Mutating a minibinder against a putative pterin-4-alpha-carbinolamine dehydratase

Target, a putative pterin-4-alpha-carbinolamine dehydratase: MSTLTVDELVRKKCSPCEGGIPPVPADEARALLTHIEGWKLADDGTRIKRSWTAKNFMAAIDFFNKVAELAEQDGHHPDLHLEGYRNVSIELWTHAIGGLSENDFILAAKINQLPIKIKK

Starting binder, 64 residues: QDEDDVTITLRSEPLGDGTFRATLYLRRGGRRYRYTIYYTAEEEADAYRIFLRLLRRFARRARQ

Predicted complex (target, then binder):
Amino acid sequence: MSTLTVDELVRKKCSPCEGGIPPVPADEARALLTHIEGWKLADDGTRIKRSWTAKNFMAAIDFFNKVAELAEQDGHHPDLHLEGYRNVSIELWTHAIGGLSENDFILAAKINQLPIKIKK
Amino acid sequence: QDEDDVTITLRSEPLGDGTFRATLYLRRGGRRYRYTIYYTAEEEADAYRIFLRLLRRFARRARQ
């Protein structure tokens, strides 16, 4: 896990995560995140989150639609937040284990490749 | 002028009994909508699709 590069992550496909698999430890998560731009580990270590300021409302909605399409393709579903009509954030976690799995980092790396029009 | 007052939040959390609670919160111009679905891990994809349909309908109305 901690030896994976962003290039390796984006080529992987999320796989079903069943209970009984231990969550990625916080130290390992932090190590992975040093290579996955913009994502921060939550204080309780169970989620990762990235935020963007989209150009406008439609840019934010377009981004959500792209994230949703990716989530459907990979079978892994993030939490979605929009506040102030263009301030977007995405949270990733794995339901089956109540914490972080490799899937969360795979999806974070893939989400970073999605286009979003940003307020400059 | 109040276009800046739009909130969309889809958040899920474990309940500790093998089930989950997801809430979709939608707000625009003083109007507020809250949808809550309880689901198992097997139902996660179906629950997500329901919320996406609601979110997309809300987003279409917000453009009007």

The site combined a strand (target D79 to E83), a helical face (target F57 to E72) and loops carrying target H77, P78, Y85, W93 and H95. The binder's first strand paired with the target strand through backbone hydrogen bonds, and its helix lay against the helical face and the H77 loop.

Nothing was measured in the lab, so every structure and outcome here was computed. Each mutant was made from and compared with the parent sequence, the best design up to that point, and replaced it only if it scored higher. Mutated positions always belong to the binder.

With E44->D, predicted affinity was much lower. E44, on the binder helix, had hydrogen bonded to target H77 and lain against target H95. Aspartate keeps the charge but is one carbon shorter, so reach may have been the problem, although the mutant could not be placed reliably on the target.

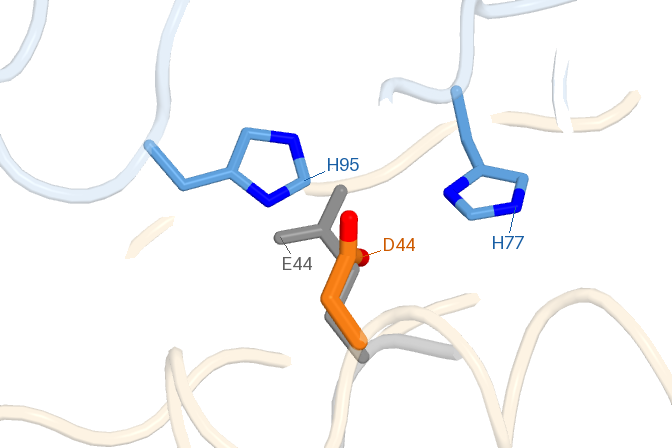
E44->D beside target H77 and H95, with the old side chain in gray, the new one in orange and target residues in blue. Each close-up shows one of several predicted models, with close polar atoms joined by dashes; a bond that most other predictions lack is treated as absent in the text.

I8->E scored far below the parent sequence. I8, in the first strand, had shared a backbone hydrogen bond with target L82 and leaned on that residue. The mutant's position was uncertain, but a carboxylate would probably be costly to bury against a leucine.

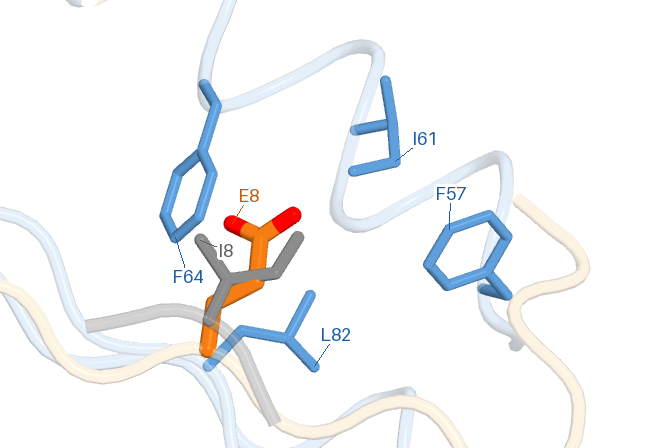
I8->E, laid onto the earlier design's pose, with target F57, I61, F64 and L82.

Y48->E made the modelled interaction much weaker. From the helix, the tyrosine ring had covered target A68, A71, H77 and P78. No dependable arrangement emerged with glutamate, which likely offered this mostly nonpolar patch too little surface and an unwelcome charge.

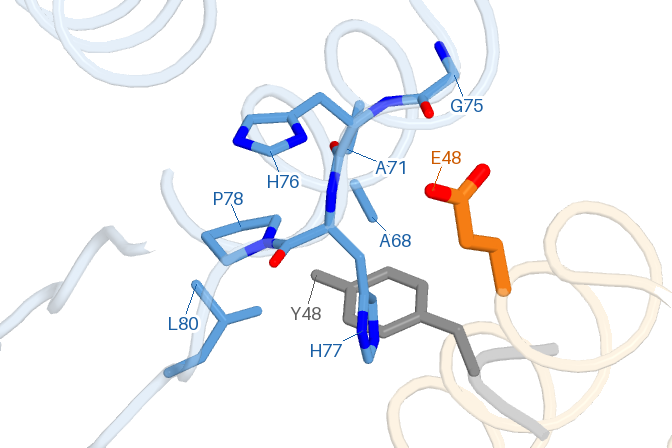
Y48->E with target A68, A71, H77, P78 and their neighbors.

The triple mutant R11->F, E44->D and A59->G had lower predicted affinity. In the first strand, R11 had formed a salt bridge with target E91 and touched target D79, while sitting near the like charge of target R47. In the helix, A59 had rested on target I61, and E44 had bonded to target H77. The new complex was poorly defined, and the loss could not be assigned to one mutation.

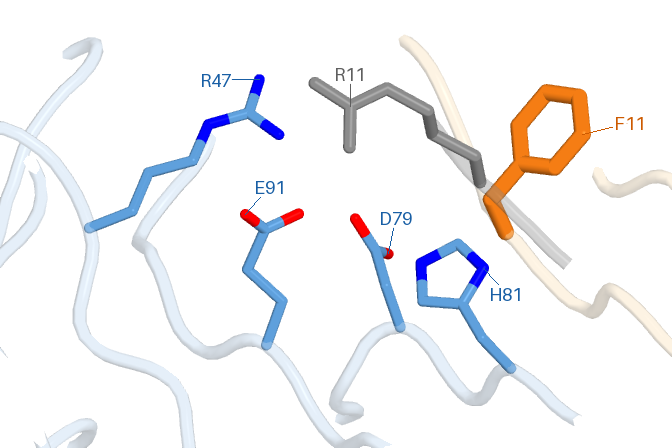
R11->F with target R47, D79, H81 and E91.

L10->Y scored below the parent sequence. L10 had joined the strand pairing through a backbone hydrogen bond to target L80, and had also nestled against it. The larger, more rigid tyrosine may have fitted badly there, though its placement was too uncertain to tell.

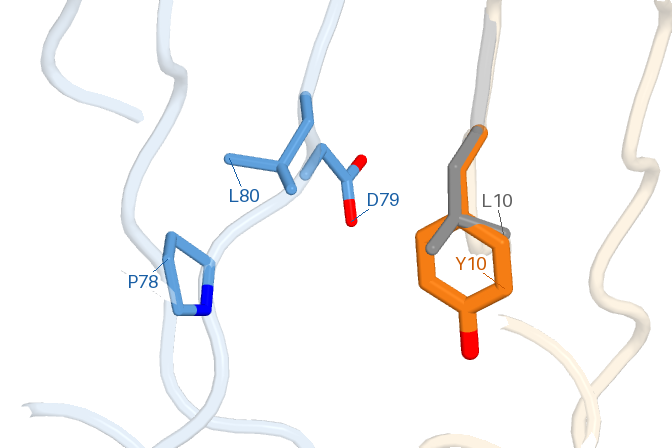
L10->Y with target P78, D79 and L80.

Predicted affinity was far lower for L10->V, which also left the binder without a settled position. Valine generally suits strands, but is shorter than leucine and may have fallen short of target L80. Taken with tyrosine, this suggested that size and shape mattered at position 10.

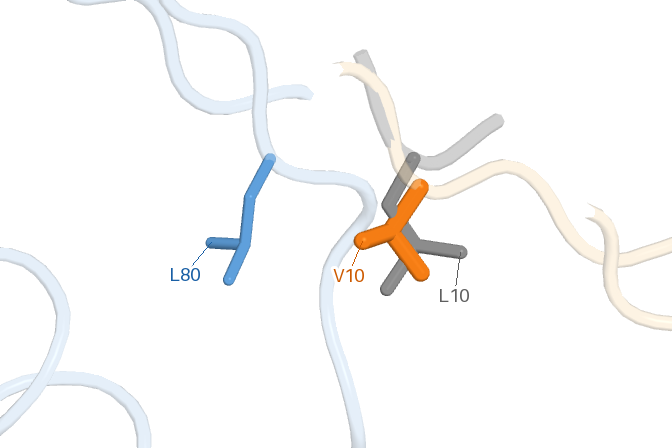
L10->V next to target L80.

The modelled interaction got weaker with R11->Q. A neutral glutamine would relieve any repulsion from target R47, but could not keep the salt bridge to target E91. The bridge may have been worth more, although there was no trustworthy complex to inspect.

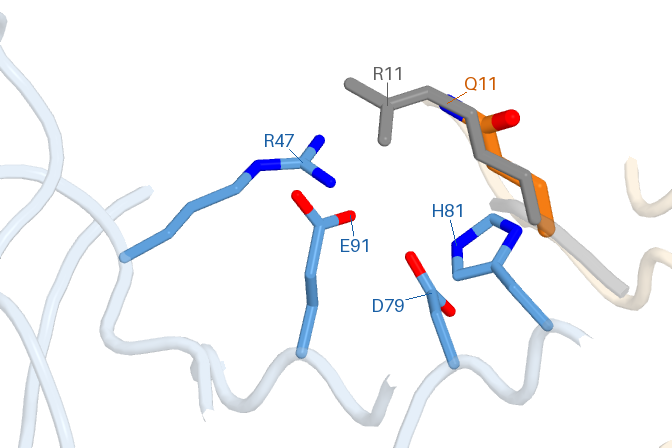
R11->Q with target R47, D79, H81 and E91.

T9->H scored above the parent sequence and replaced it. In the first strand, threonine had only rested on target H81, whereas histidine lay against both target H81 and E83 and hydrogen bonded to each. Its longer side chain, able to donate and accept hydrogen bonds, seemed well suited to this polar pair. Binder R11 also no longer sat close to target R47.

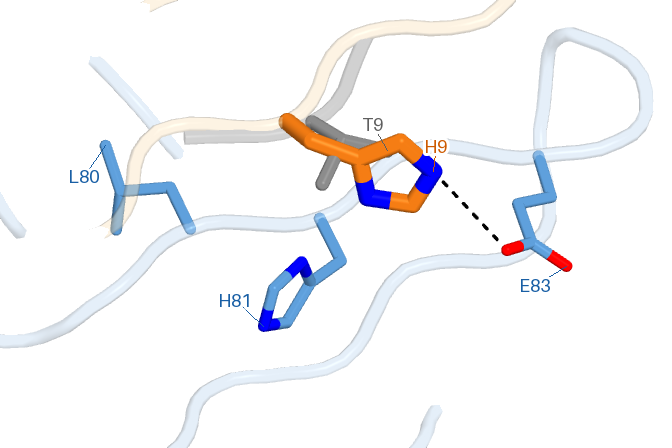
T9->H with target L80, H81 and E83.

For I8->V, predicted affinity was lower. Valine kept both the backbone hydrogen bond and the packing with target L82. Elsewhere, binder R11 returned to the vicinity of target R47, and binder L55 gained contact with target F64. These mixed changes did not clearly explain the loss, though one methyl group fewer may have left the nonpolar space less well filled.

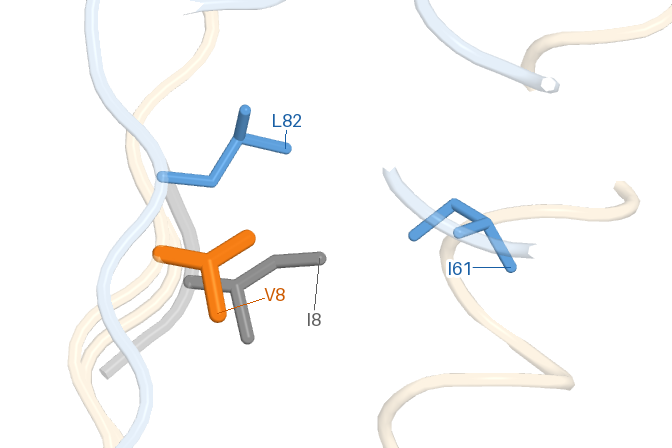
I8->V with target I61 and L82.

Together, T7->I, H9->R and R63->M made the modelled interaction much weaker. T7, in the first strand, had only grazed target L82 and E83, H9 had bonded to target H81 and E83, and R63 had lain on target F57 and M58 at the helix end. Losing the histidine was a plausible cause, but it was not isolated and the binder's placement was unreliable.

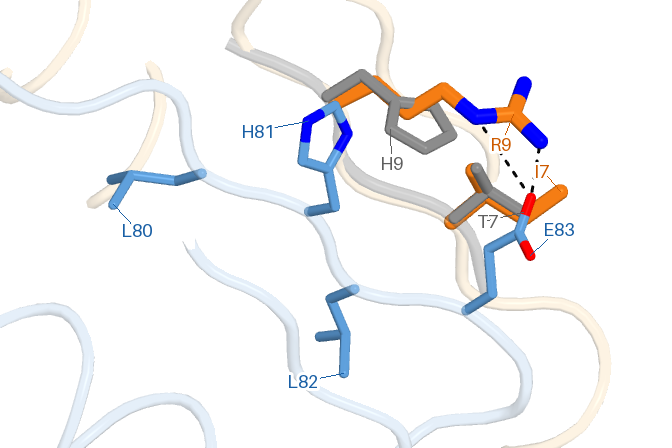
H9->R and T7->I with target L80, H81, L82 and E83.

The combination of L10->W, S12->M and A59->F scored far below the parent sequence. L10 and S12 had made backbone-mediated hydrogen bonds with target L80 and D79, and A59 had touched target I61. All three replacements were bulkier, so crowding was possible, but no convincing complex was obtained to show where.

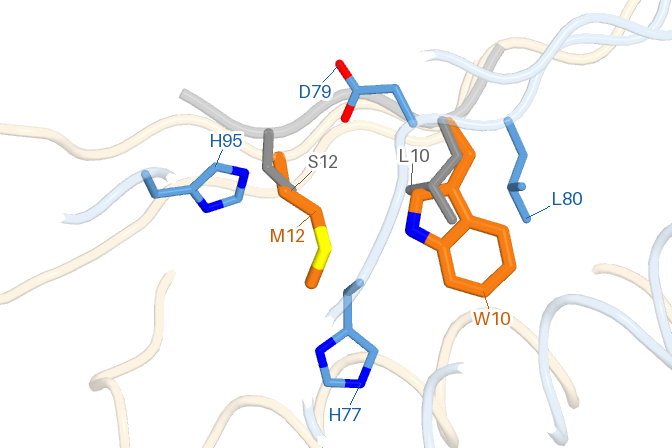
S12->M and L10->W with target H77, D79, L80 and H95.

Predicted affinity was much lower with the helix mutations L52->I, R56->I and A59->S. L52 had contacted target A68, R56 had hydrogen bonded to target N65, and A59 had met target I61. Isoleucine's side chain cannot hydrogen bond, and all three new residues favor helices less than the old ones. Either effect could have contributed, but the mutant's position remained unresolved.

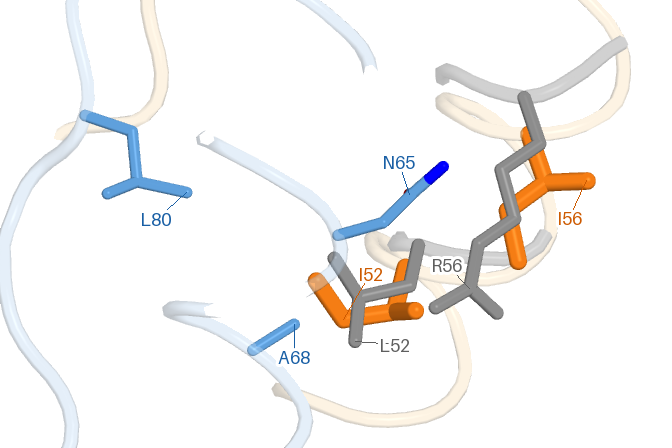
L52->I and R56->I with target N65, A68 and L80.

R63->T left predicted affinity about unchanged, and R63 was kept. Threonine touched target F57 and M58 just as arginine had, which suggested that this helix-end contact needed neither a long side chain nor a positive charge.

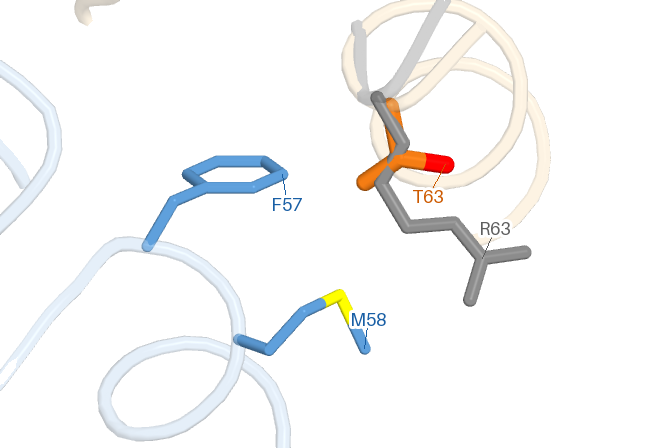
R63->T with target F57 and M58.

The modelled interaction got stronger with Y48->F, which was carried forward. In the parent sequence, tyrosine had lain on target H77 and P78 and hydrogen bonded to the P78 backbone. Phenylalanine gave up that bond but touched target A68, A71 and L80 as well, so the ring probably settled better without its hydroxyl. Binder E44 gained a hydrogen bond to the backbone of target H77, while binder R11 again came near target R47.

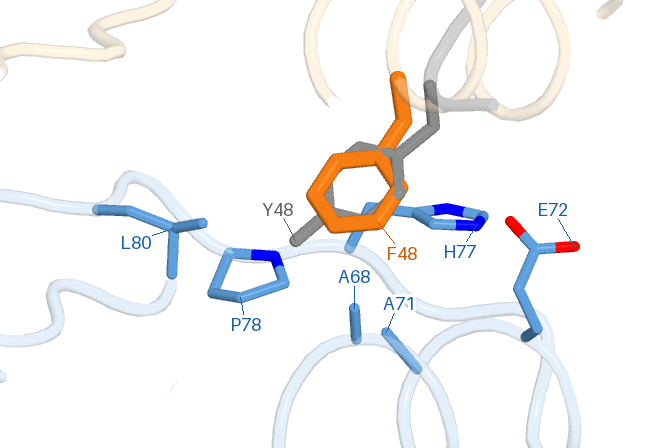
Y48->F with target A68, A71, E72, H77, P78 and L80.

F20->T had higher predicted affinity and became the parent sequence. F20, in the second strand, had touched target W93 and H95, while threonine reached only H95. Less contact did not readily explain a gain. The smaller residue may have let the binder sit more comfortably, and binder R11 did lose its proximity to target R47.

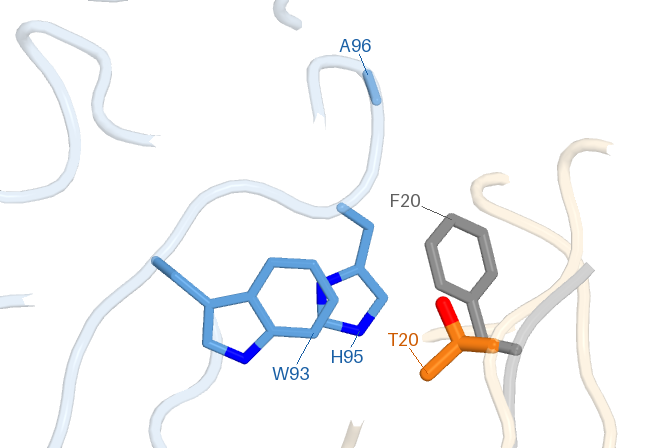
F20->T with target W93, H95 and A96.

A41->E scored below the parent sequence. A41, early in the helix, had made no consistent contact with the target, and glutamate only brushed target C17 and A96. Binder E44 meanwhile lost its bond to the backbone of target H77, so the added bulk or charge may have disturbed that nearby anchor.

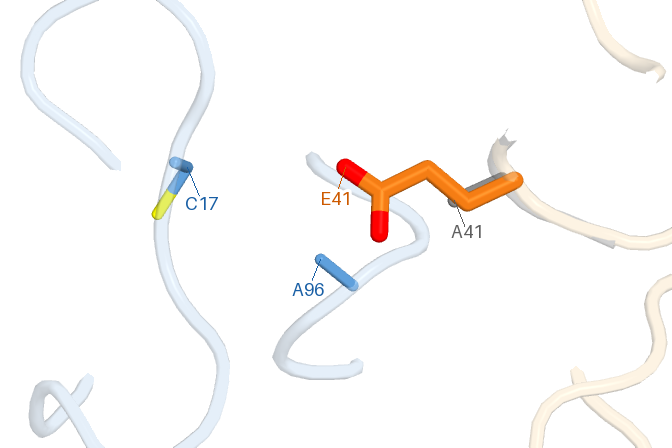
A41->E with target C17 and A96.

Made on the current parent sequence, E44->D gave a much weaker modelled interaction. Aspartate kept one hydrogen bond to target H77, but lost the bond to its backbone and the packing on target H77 and H95. Binder L55 also parted from target F64. This supported the idea that glutamate's length mattered, since the charge was the same.

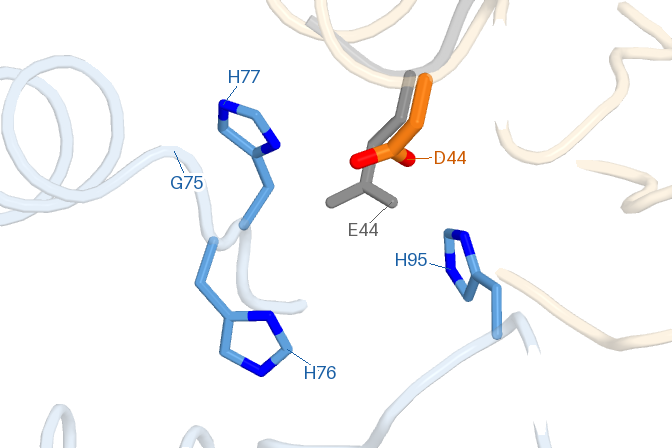
E44->D with target G75, H76, H77 and H95.

E3->G scored level with the parent sequence and was not adopted. E3, in the binder's N-terminal loop, had touched target Y85, and glycine made no lasting contact. That peripheral interaction apparently contributed little.

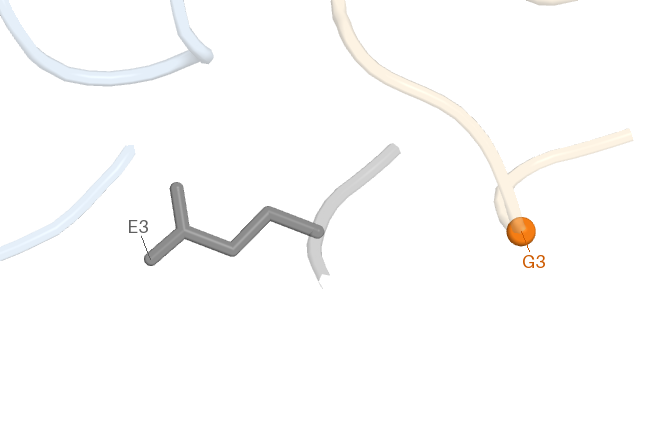
E3->G, with the old binder laid onto the new pose and no target residue close enough to draw.

With T7->S, L52->M and A62->V, predicted affinity was higher, and all three were kept. S7 rested on target E83, which threonine had only skimmed. On the helix, M52 and V62 kept their predecessors' partners, target A68 and F57, while binder R11 lost contact with target H81. Flexible methionine and larger valine may have fitted the nonpolar face better, but no mutation could be credited alone.

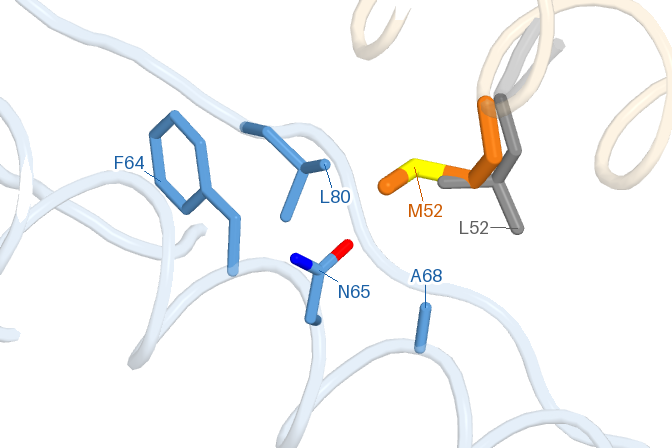
L52->M with target F64, N65, A68 and L80.

That mutant was the best overall. It carried T7->S, T9->H, F20->T, Y48->F, L52->M and A62->V, scored far above the starting binder, and had a confidently predicted interface.

Final binder: QDEDDVSIHLRSEPLGDGTTRATLYLRRGGRRYRYTIYYTAEEEADAFRIFMRLLRRFARRVRQ

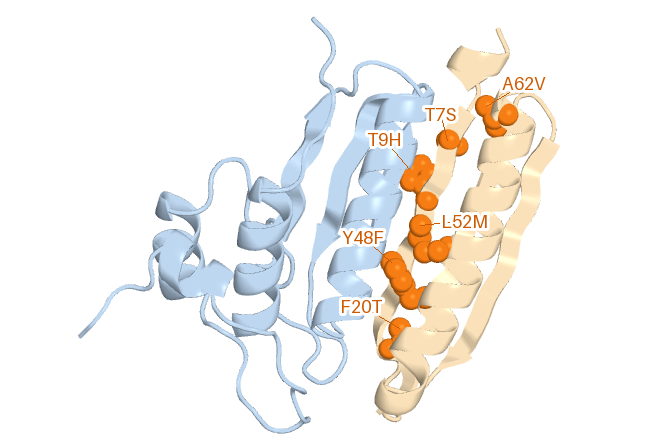
The final complex, with the target in pale blue, the binder in pale orange and side chains that differ from the start as orange spheres.

For this target, the predictions favored a binder strand paired with target L80 and L82, with isoleucine at binder position 8 and leucine at 10. Valine scored lower at both, as did glutamate at 8 and tyrosine at 10. On the polar side of that strand, they favored histidine at 9, bonding to target H81 and E83, and arginine over glutamine at 11. Binder S12 stayed small and polar, bonding to target D79, W93 and H95, though it was never tested alone.

On the helix, they favored a full-length glutamate at 44 for target H77 and H95, and a nonpolar ring at 48 for target A68, A71 and P78. Binder M52, L55, A59 and V62 covered the nonpolar face from target F57 to A68, flanked by R49 and R56 reaching target E72 and N65, although their separate contributions were untested. Threonine was preferred to phenylalanine at 20, and positions 3 and 63 each tolerated a substitution. The changes the predictions argued against most clearly were shortening E44, L10 or I8, and placing glutamate at 8, 41 or 48.